Editing an antibody Fv against a bacterial phosphatidylinositol kinase

Target, a bacterial phosphatidylinositol kinase (possibly one domain of it): MNRRGKVYYQEALAGHVGQREDGGYVFAYRPEYLAQPAARAVSLTLPLRPEAYESPVLFPFFSGLLAEGNLKELQCRLHRIDPDDDFTRLLKTTRHDVIGAVTVEEEAA

Starting Fv, with each chain numbered sequentially: VH: QVQLVQSGSEVKKPGASVTVSCKASGYTGTNLVSHWVRQAPGQGLEWIGWILVYTGSTNYGQKFEDRVSMTRETSISTAYMELRSLRSDDTAVYYCLTWETYGRYYREYWGQGTLVTVSS VL: DIQMTQSPSTLSASVGDRVTITCRASQTVGSKLAWYQQKPGKAPNILIYKASTLANGVPARFSGGGSGTEFTLTISGLQPDDFATYYCQQYKEGPWTFGQGTKVEIK

Predicted structure:
Amino acid sequence: MNRRGKVYYQEALAGHVGQREDGGYVFAYRPEYLAQPAARAVSLTLPLRPEAYESPVLFPFFSGLLAEGNLKELQCRLHRIDPDDDFTRLLKTTRHDVIGAVTVEEEAA
Amino acid sequence: QVQLVQSGSEVKKPGASVTVSCKASGYTGTNLVSHWVRQAPGQGLEWIGWILVYTGSTNYGQKFEDRVSMTRETSISTAYMELRSLRSDDTAVYYCLTWETYGRYYREYWGQGTLVTVSS
Amino acid sequence: DIQMTQSPSTLSASVGDRVTITCRASQTVGSKLAWYQQKPGKAPNILIYKASTLANGVPARFSGGGSGTEFTLTISGLQPDDFATYYCQQYKEGPWTFGQGTKVEIK
């Protein structure tokens, strides 16, 4: 696991999204989140379960959090991000700019 | 519909151990949690800990950490709570509980309670 | 641990009354607060979660308010079935903690 993002549902740390060394992606819910009363899945496509989700591409839900058009260009310029690097965009630009309940914050190296 | 059925009441002496079981009938999901709460006679509610039934992951309240063990049998969707080194102030009704989140609904399910009496 | 303090400890009321129970947390719990009703010899029943969201099947005369450290449970038009003990509970962080309870008695 090279880099990770903390995935929040509202104010609760729900789980972690990461990129593997082979370029694939992993998302897993924290056990404490799974045990939390009234816990909600971050997405209908990522139901609550204890097993990690794996995908060769960034999960569509997380890709859907990313800005497009002029805002994408502004964010990538301001954060010095390769616009084709969706995972870095997720980690750097979805902490406060996301509509809905889910935010992502890069976990310190 | 989920129903939690607990084992029957127990009478124990100080220093003994007790195990309370909690079976979740009607549960079909993949994330069954069992929380444990107790209530001493005439007192309020006190959280003990939880277990994720299908993985065995646990979290215990600090007060209980040295004396409680939670285990499970996944094939019958049953959680177990063992409390060791019993004292008279462990006399209480012990509850298991779980919940479902479904669309806009939130449903909690509580077991019927298990009275554990600790007396010499 | 987050301490939860309820007031009053006991409340006498008549059918039809509006009653309010207060719960204070020793540190912020955001909106992660639940209210429970318990009758003698029975397990607690959840009434409200997320401070103000009614649980499934709970009558509309129950309402919850507040956030952070101060919360209320209000019963508008008290019914005979509402004479019970009420507990608040935070679930922001473990260990979960409950208030000491408020007994609502018939006047």
């Amino acid at each position: 696991m090279n880099r990770r993002g903390k995935v929040y549902y509202q104010e609760a740390l729900a789980g972690h999204v990461g990129q593997r060394e082979d370029g694939g992606y992993v998302f897993a819910y924290r056990p404490e989140y799974l045990a939390q009363p009234a816990a909600r899945a971050v997405s209908l496509t990522l139901p609550l379960r204890p097993e990690a989700y794996e995908s060769p591409v960034l999960f569509p839900f997380f890709s859907g959090l990313l800005a497009e058009g002029n805002l994408k260009e502004l964010q990538c310029r301001l954060h010095r991000i390769d616009p084709d690097d969706d995972f870095t965009r997720l980690l750097k630009t979805t902490r406060h700019d996301v509509i809905g309940a889910v935010t992502v914050e890069e976990e310190a190296a | 519909q989920v129903q939690l059925v607990q084992s029957g009441s127990e009478v124990k002496k100080p220093g003994a151990s007790v195990t309370v079981s909690c079976k979740a009938s009607g549960y079909t999901g993949t994330n069954l949690v069992s929380h444990w709460v107790r209530q001493a006679p005439g007192q309020g509610l006190e959280w003990i800990g939880w277990i994720l039934v299908y993985t065995g992951s646990t979290n215990y309240g600090q007060k209980f950490e040295d004396r409680v063990s939670m285990t499970r049998e996944t094939s019958i969707s049953t959680a177990y709570m063992e409390l060791r080194s019993l004292r008279s102030d462990d006399t209480a009704v012990y509850y298991c509980l779980t919940w479902e989140t479904y669309g806009r609904y939130y449903r909690e399910y509580w077991g019927q309670g298990t009275l554990v009496t600790v007396s010499s | 641990d987050i301490q939860m303090t309820q007031s009053p400890s006991t409340l006498s009321a008549s059918v039809g009354d509006r009653v309010t129970i207060t719960c204070r947390a020793s540190q912020t719990v955001g909106s992660k607060l639940a209210w429970y009703q318990q009758k003698p010899g029975k397990a607690p029943n959840i009434l409200i979660y997320k401070a103000s969201t009614l649980a499934n099947g709970v009558p509309a005369r129950f309402s919850g308010g507040g956030s952070g450290t101060e919360f209320t449970l209000t019963i508008s038009g008290l019914q005979p079935d509402d004479f019970a003990t009420y507990y608040c509970q935070q679930y922001k962080e473990g260990p979960w903690t409950f208030g000491q309870g408020t007994k609502v008695e018939i006047k």

All structures and outcomes here are computed predictions; nothing was measured.

1. What happens with heavy-chain T55R and Y102R plus light-chain Y49E? Result: Predicted binding is essentially unchanged, and the starting design remains the incumbent. In CDR-H2, Arg55 keeps threonine's contact with target Pro50 and adds a hydrogen bond to its backbone. Light-chain framework Glu49 still meets target Ala38 and forms a salt bridge with Arg40, while heavy-chain position 102 loses its faint touch on that arginine. The new polar contacts bring no net gain.

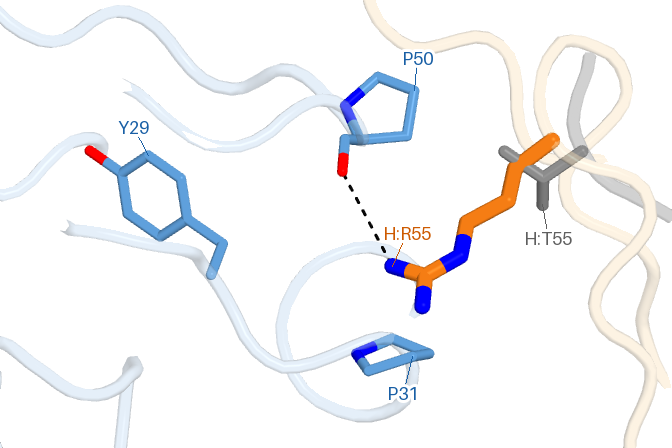
Heavy-chain T55R, with the old side chain gray, the new one orange, and target Tyr29, Pro31 and Pro50 blue. Only one of the repeated predictions is pictured each time, with dashes for its possible hydrogen bonds; the text counts only contacts that most of the models share.

2. How does a mutant with heavy-chain E100Q and light-chain K32Q fare? Result: Predicted affinity increases, making this the incumbent. In CDR-L1, Gln32 preserves lysine's hydrogen bond to target Gln36 and also rests against Glu11. The backbone of light-chain Ser31 now bonds to that glutamate, and heavy-chain Tyr106 reaches target Pro37. A closer fit may explain the gain, although heavy-chain position 100, without a lasting contact before or after, could contribute indirectly.

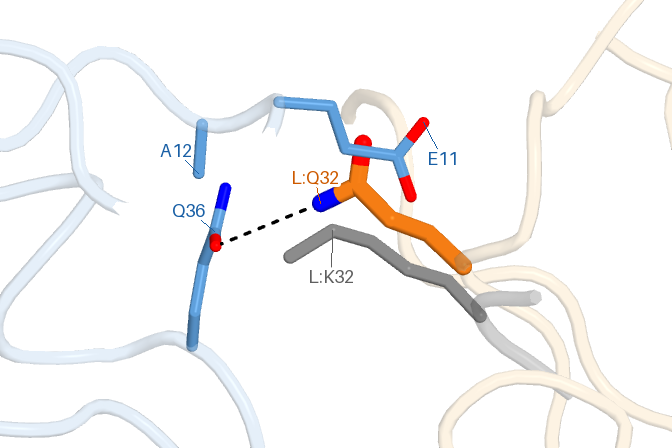
Light-chain K32Q beside target Glu11, Ala12 and Gln36.

3. What follows from heavy-chain N31M and W99I with light-chain W96L? Result: Predicted affinity is far lower, so the incumbent stays. Heavy-chain Asn31 had bonded to the backbone of target Leu34, and both tryptophans had lain against target Ala35, Gln36 and Pro37. The mutant cannot be placed reliably on the target, perhaps because it sheds both large rings and a polar contact together.

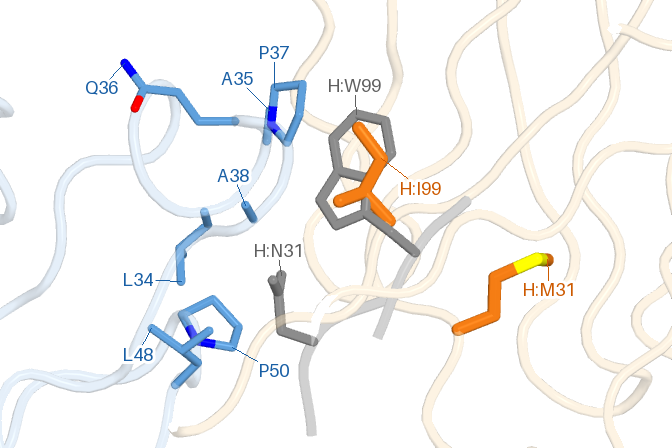
Heavy-chain W99I and N31M, overlaid on the incumbent's pose, near target Leu34 through Ala38.

4. What about heavy-chain H35D, W99M and T101W? Result: The combination is expected to hurt greatly and is dropped. In the incumbent, His35, Trp99 and Thr101 hydrogen-bond to the target backbone at Ala35, Gln36 and Ala39, respectively. Such bonds need precise distances and angles, which the replacements may not supply, but the predicted complex is too uncertain to show this.

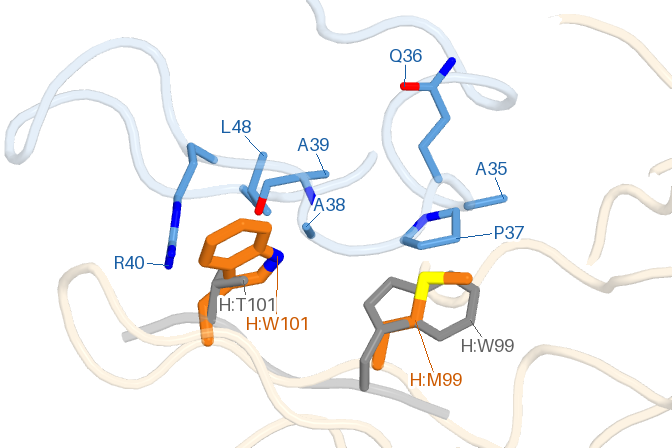
Heavy-chain T101W and W99M, overlaid on the incumbent's pose, near target Ala35 through Arg40.

5. What do heavy-chain W50L and W99H do alongside light-chain Y91M? Result: Predicted binding is sharply reduced, and the incumbent stands. Heavy-chain Trp50 had covered Pro31, Glu32 and Ala35 on a target helix, while heavy-chain Trp99 and light-chain Tyr91 met target Pro37. Aromatic rings pack well against proline, so shrinking or removing them together plausibly weakens the fit. No dependable binding arrangement emerges.

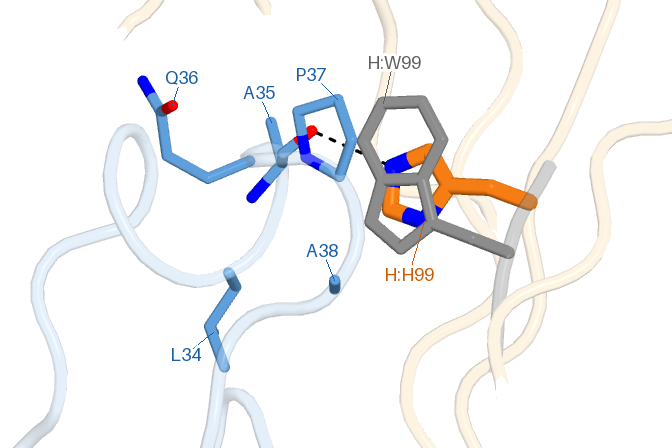
Heavy-chain W99H with target Leu34 through Ala38.

6. How do heavy-chain T30I and Y106R affect the design? Result: Predicted affinity decreases steeply, and neither edit is kept. Isoleucine lacks the hydroxyl of Thr30, which bonded to the backbone of target Leu48. Arginine puts a charge where Tyr106 lay against nonpolar target Pro37 and Ala38. Either change could be costly, but the mutant's placement is unresolved.

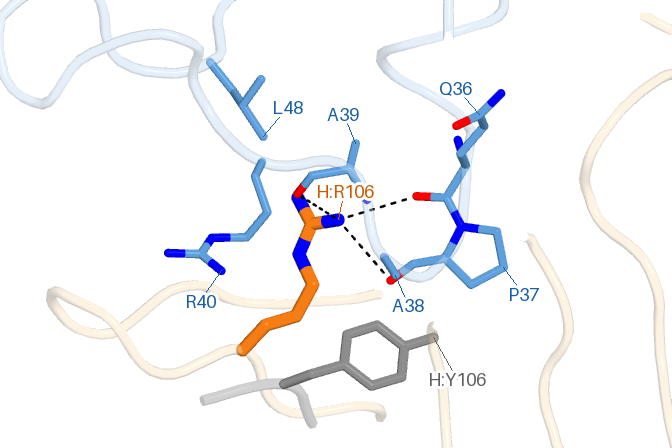
Heavy-chain Y106R with target Gln36 through Arg40 and Leu48.

7. What comes of heavy-chain L52Y and T101N with light-chain Y91H? Result: Predicted affinity is much lower, leaving the incumbent in place. Heavy-chain Leu52 had nestled against target Pro31, Leu34 and Ala35, where tyrosine may be too bulky. The other edits alter residues touching the target loop from Pro37 to Arg40. Without a trustworthy model of the complex, the cause remains open.

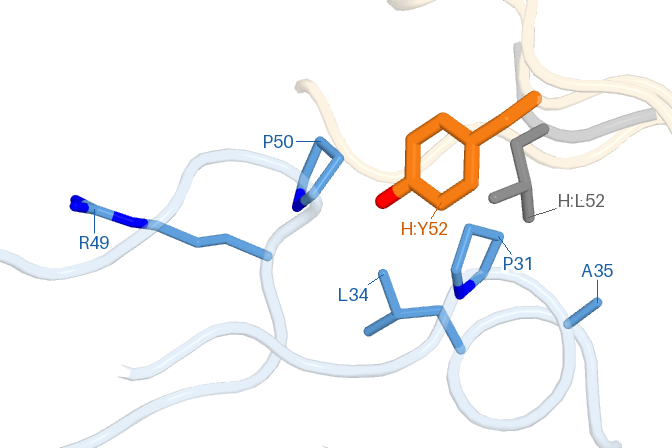
Heavy-chain L52Y near target Pro31, Leu34, Ala35, Arg49 and Pro50.

8. What if heavy-chain N31R and W99V accompany light-chain G30N? Result: These edits are expected to hurt severely and are discarded. Light-chain Gly30 only grazed target Glu11, whereas heavy-chain Asn31 and Trp99 bonded to the target backbone at Leu34 and Gln36. Arginine may be too long for the first role, and valine's side chain cannot hydrogen-bond. The mutant's own contacts cannot be assigned with confidence.

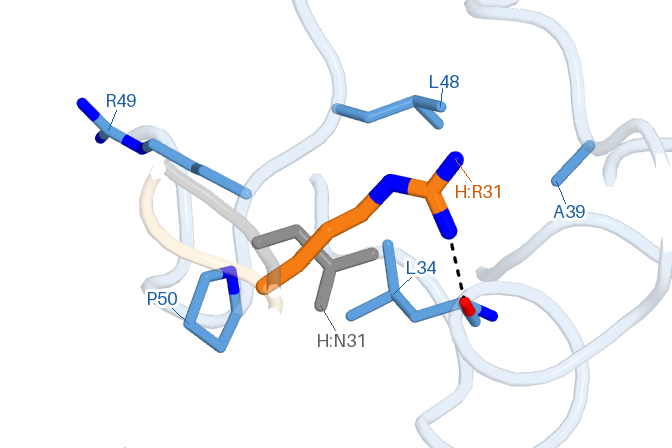
Heavy-chain N31R near target Leu34, Ala39 and Leu48 through Pro50.

9. What is the effect of light-chain E93D and W96I? Result: Predicted binding is improved, and this mutant becomes the incumbent. In CDR-L3, Glu93 had no stable partner, but the shorter Asp93 forms a salt bridge with target Arg30. Ile96 gives up tryptophan's contacts with target Ala35 and Gln36 while retaining Pro37. Better placement of the charge is a plausible explanation, though the edits are not tested separately.

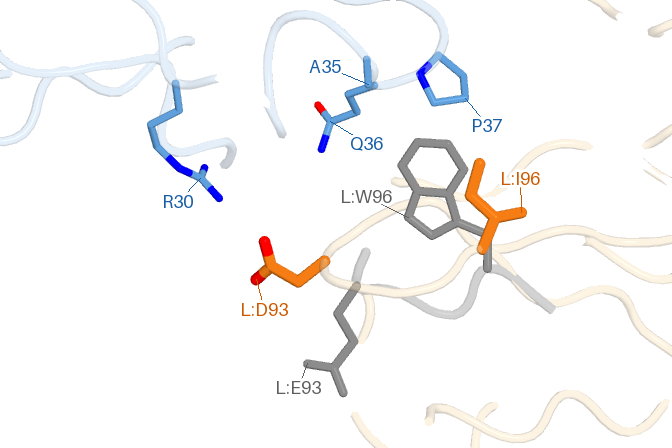
Light-chain W96I and E93D with target Arg30, Ala35, Gln36 and Pro37.

10. How does the design respond to heavy-chain L52E and Y106V plus light-chain G30H? Result: Predicted affinity decreases greatly, so the incumbent is retained. Glu52 would bring a charge to the nonpolar target patch of Pro31, Leu34 and Ala35, and Val106 may fall short of target Ala38, which tyrosine reached. Light-chain Gly30 had scarcely any contact. These are inferences, since the mutant finds no convincing position on the target.

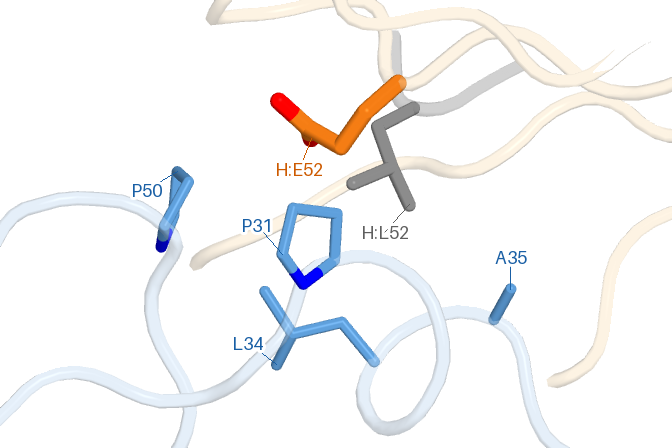
Heavy-chain L52E with target Pro31, Leu34, Ala35 and Pro50.

11. What happens when heavy-chain W99H joins light-chain P95K and I96L? Result: Predicted affinity is higher, and all three edits enter the incumbent. In CDR-H3, His99 keeps the contact with target Pro37 and adds a hydrogen bond to the Ala35 backbone. Light-chain Leu96 meets Pro37 as isoleucine did, and position 95 still has no lasting contact. Light-chain Ser31 and Asp93 gain hydrogen bonds to target Glu11 and Gln36, while heavy-chain Thr101 and Arg104 loosen from target Arg40. A compact polar ring appears to suit position 99 here, even though W99H was also part of mutant 5.

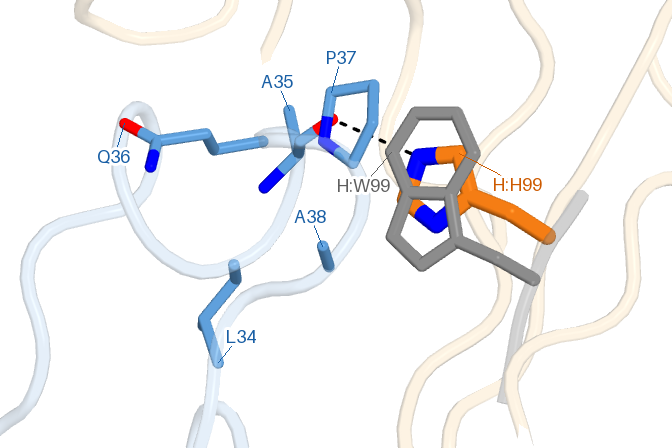
Heavy-chain W99H beside target Leu34 through Ala38.

12. What do heavy-chain V33I and S57F bring? Result: Predicted binding is reduced, and the incumbent stays. Ile33 touches target Ala35 as valine did, and Phe57 lies against target Pro31, which serine only brushed. Heavy-chain Thr101 regains target Arg40, but light-chain Asp93 loses its backbone hydrogen bond to target Gln36. The extra bulk may shift the Fv at the light chain's expense.

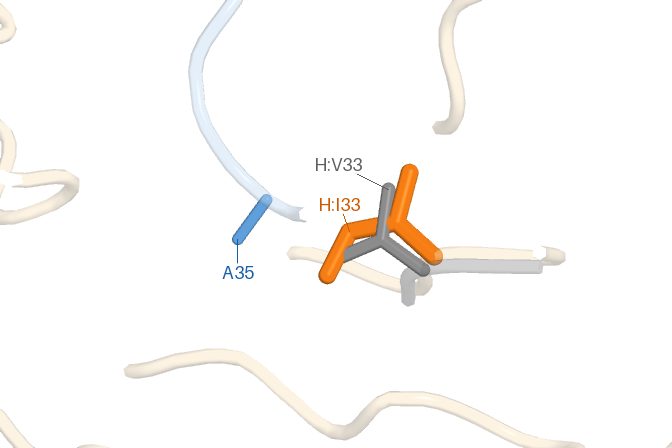
Heavy-chain V33I next to target Ala35.

13. How does heavy-chain H99W fare with light-chain Q32R and L96F? Result: The set is expected to hurt and is not carried forward. Trp99 spreads over target Ala35 to Pro37 but lacks histidine's bond to the backbone, while Phe96 still meets Pro37. Arg32 touches target Glu11 and Ala12 without glutamine's bond to Gln36, and light-chain Asp93 loses both target Arg30 and Gln36. Broader packing apparently does not repay the missing polar contacts.

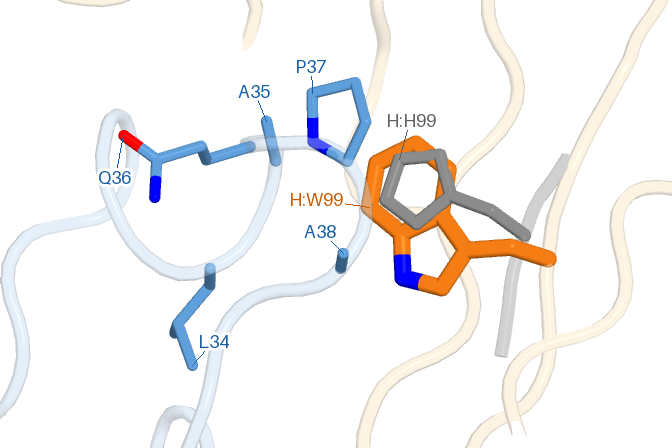
Heavy-chain H99W with target Leu34 through Ala38.

14. What about heavy-chain T55N paired with light-chain S31N? Result: Predicted affinity is lower, so the incumbent holds. Asn55 maintains the contact with target Pro50. Asn31, however, loses serine's hydrogen bonds to target Glu11, and neighbouring light-chain Gln32 also parts from that residue. This suggests that the small serine fits better, though neither edit is isolated.

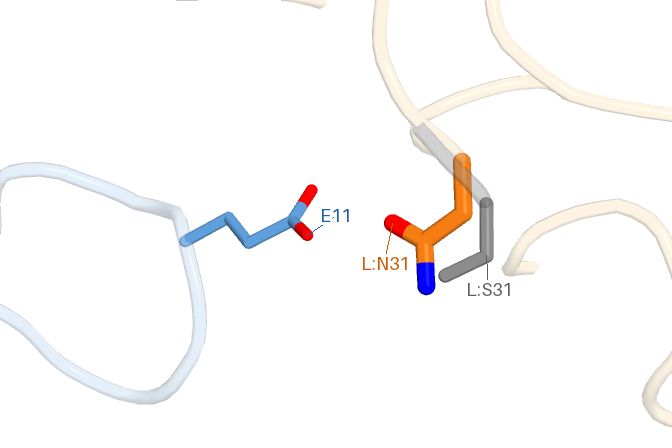
Light-chain S31N beside target Glu11.

15. What follows from heavy-chain T30M and W50Y? Result: Predicted affinity decreases, and both edits are set aside. Met30 merely skims target Leu48 and Arg49, without threonine's bond to the Leu48 backbone. Tyr50 keeps target Ala35 but no longer covers Pro31 and Glu32, and heavy-chain Asn31 lets go of target Leu34. Contacts gained elsewhere with target Leu48 and Arg40 seem too little to offset the reduced coverage of the helix.

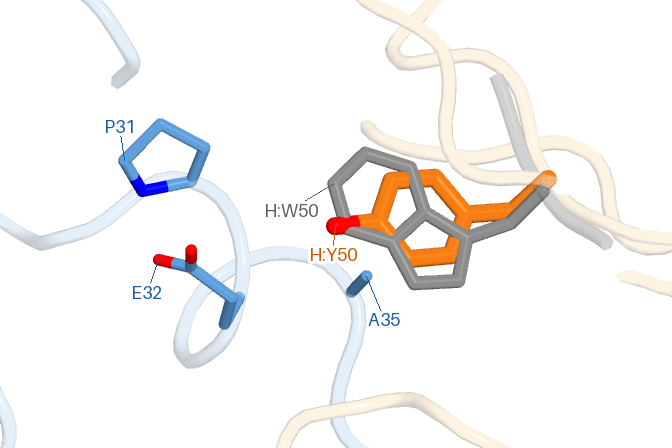
Heavy-chain W50Y with target Pro31, Glu32 and Ala35.

16. What is the effect of heavy-chain L52V and T101R with light-chain G30S? Result: Predicted binding is greatly reduced, and the incumbent remains. Val52 meets target Pro50 instead of the helix. Arg101, replacing a lightly engaged threonine, presses against target Arg40, where like charges probably repel. Heavy-chain Thr30 shifts from target Leu48 to Pro50 and Glu51, and heavy-chain Asn31 loses target Leu34. Light-chain Ser30, like glycine, hardly reaches target Glu11.

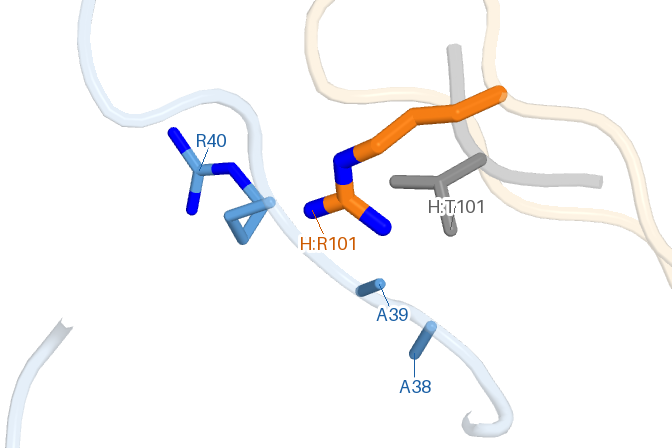
Heavy-chain T101R with target Ala38, Ala39 and Arg40.

17. How do heavy-chain L52Y and light-chain D93F fare together? Result: Predicted affinity is far lower, and the mutant is dropped. Phenylalanine cannot reproduce aspartate's salt bridge with target Arg30, and tyrosine may crowd the helix surface that leucine fitted. As with mutant 7, which also carries L52Y, no reliable complex is predicted.

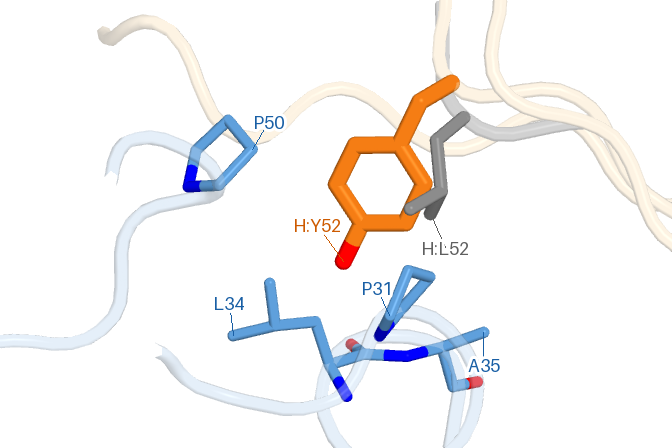
Heavy-chain L52Y beside target Pro31, Leu34, Ala35 and Pro50.

The best design overall is mutant 11. Relative to the start, it carries heavy-chain W99H and E100Q and light-chain K32Q, E93D, P95K and W96L. Its predicted affinity is much higher than the starting design's, and its interface is modelled with moderate confidence.

Final Fv: VH: QVQLVQSGSEVKKPGASVTVSCKASGYTGTNLVSHWVRQAPGQGLEWIGWILVYTGSTNYGQKFEDRVSMTRETSISTAYMELRSLRSDDTAVYYCLTHQTYGRYYREYWGQGTLVTVSS VL: DIQMTQSPSTLSASVGDRVTITCRASQTVGSQLAWYQQKPGKAPNILIYKASTLANGVPARFSGGGSGTEFTLTISGLQPDDFATYYCQQYKDGKLTFGQGTKVEIK

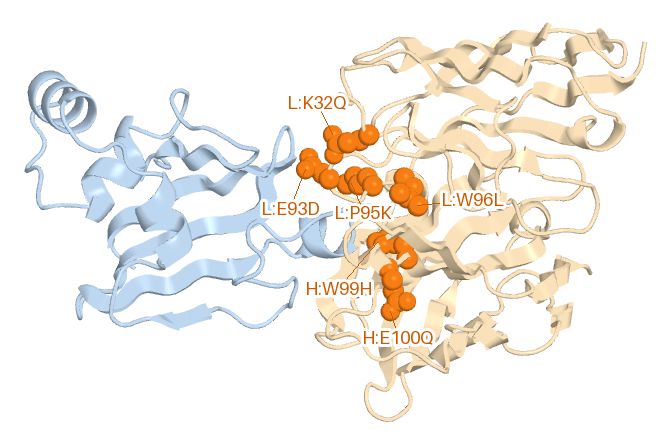
The final complex, with the target pale blue, the binder pale orange and side chains that differ from the start as orange spheres.

The predictions favor a binder that covers the target's Pro31 to Ala35 helix and the following loop with well-fitted, largely nonpolar side chains. On the helix, these are heavy-chain Val33, the broad ring of Trp50 and the medium-sized Leu52. Around target Pro37 and Ala38, they are heavy-chain Tyr106 and light-chain Tyr49, Tyr91 and an aliphatic residue at 96.

Polar contacts appear to hold this packing in place. Heavy-chain Thr30, Asn31, His35 and His99 offer compact hydrogen-bonding groups to the target backbone. On the light chain, the favored residues are a small Ser31 at target Glu11, a neutral Gln32 at target Gln36 and a short, acidic Asp93 at target Arg30.

The predictions argue against resizing or charging heavy-chain Leu52, placing a positive charge at heavy-chain 101 beside target Arg40, and adding bulk at the cost of the light chain's polar contacts. Because every mutant combines edits, each preference at a single position remains an inference.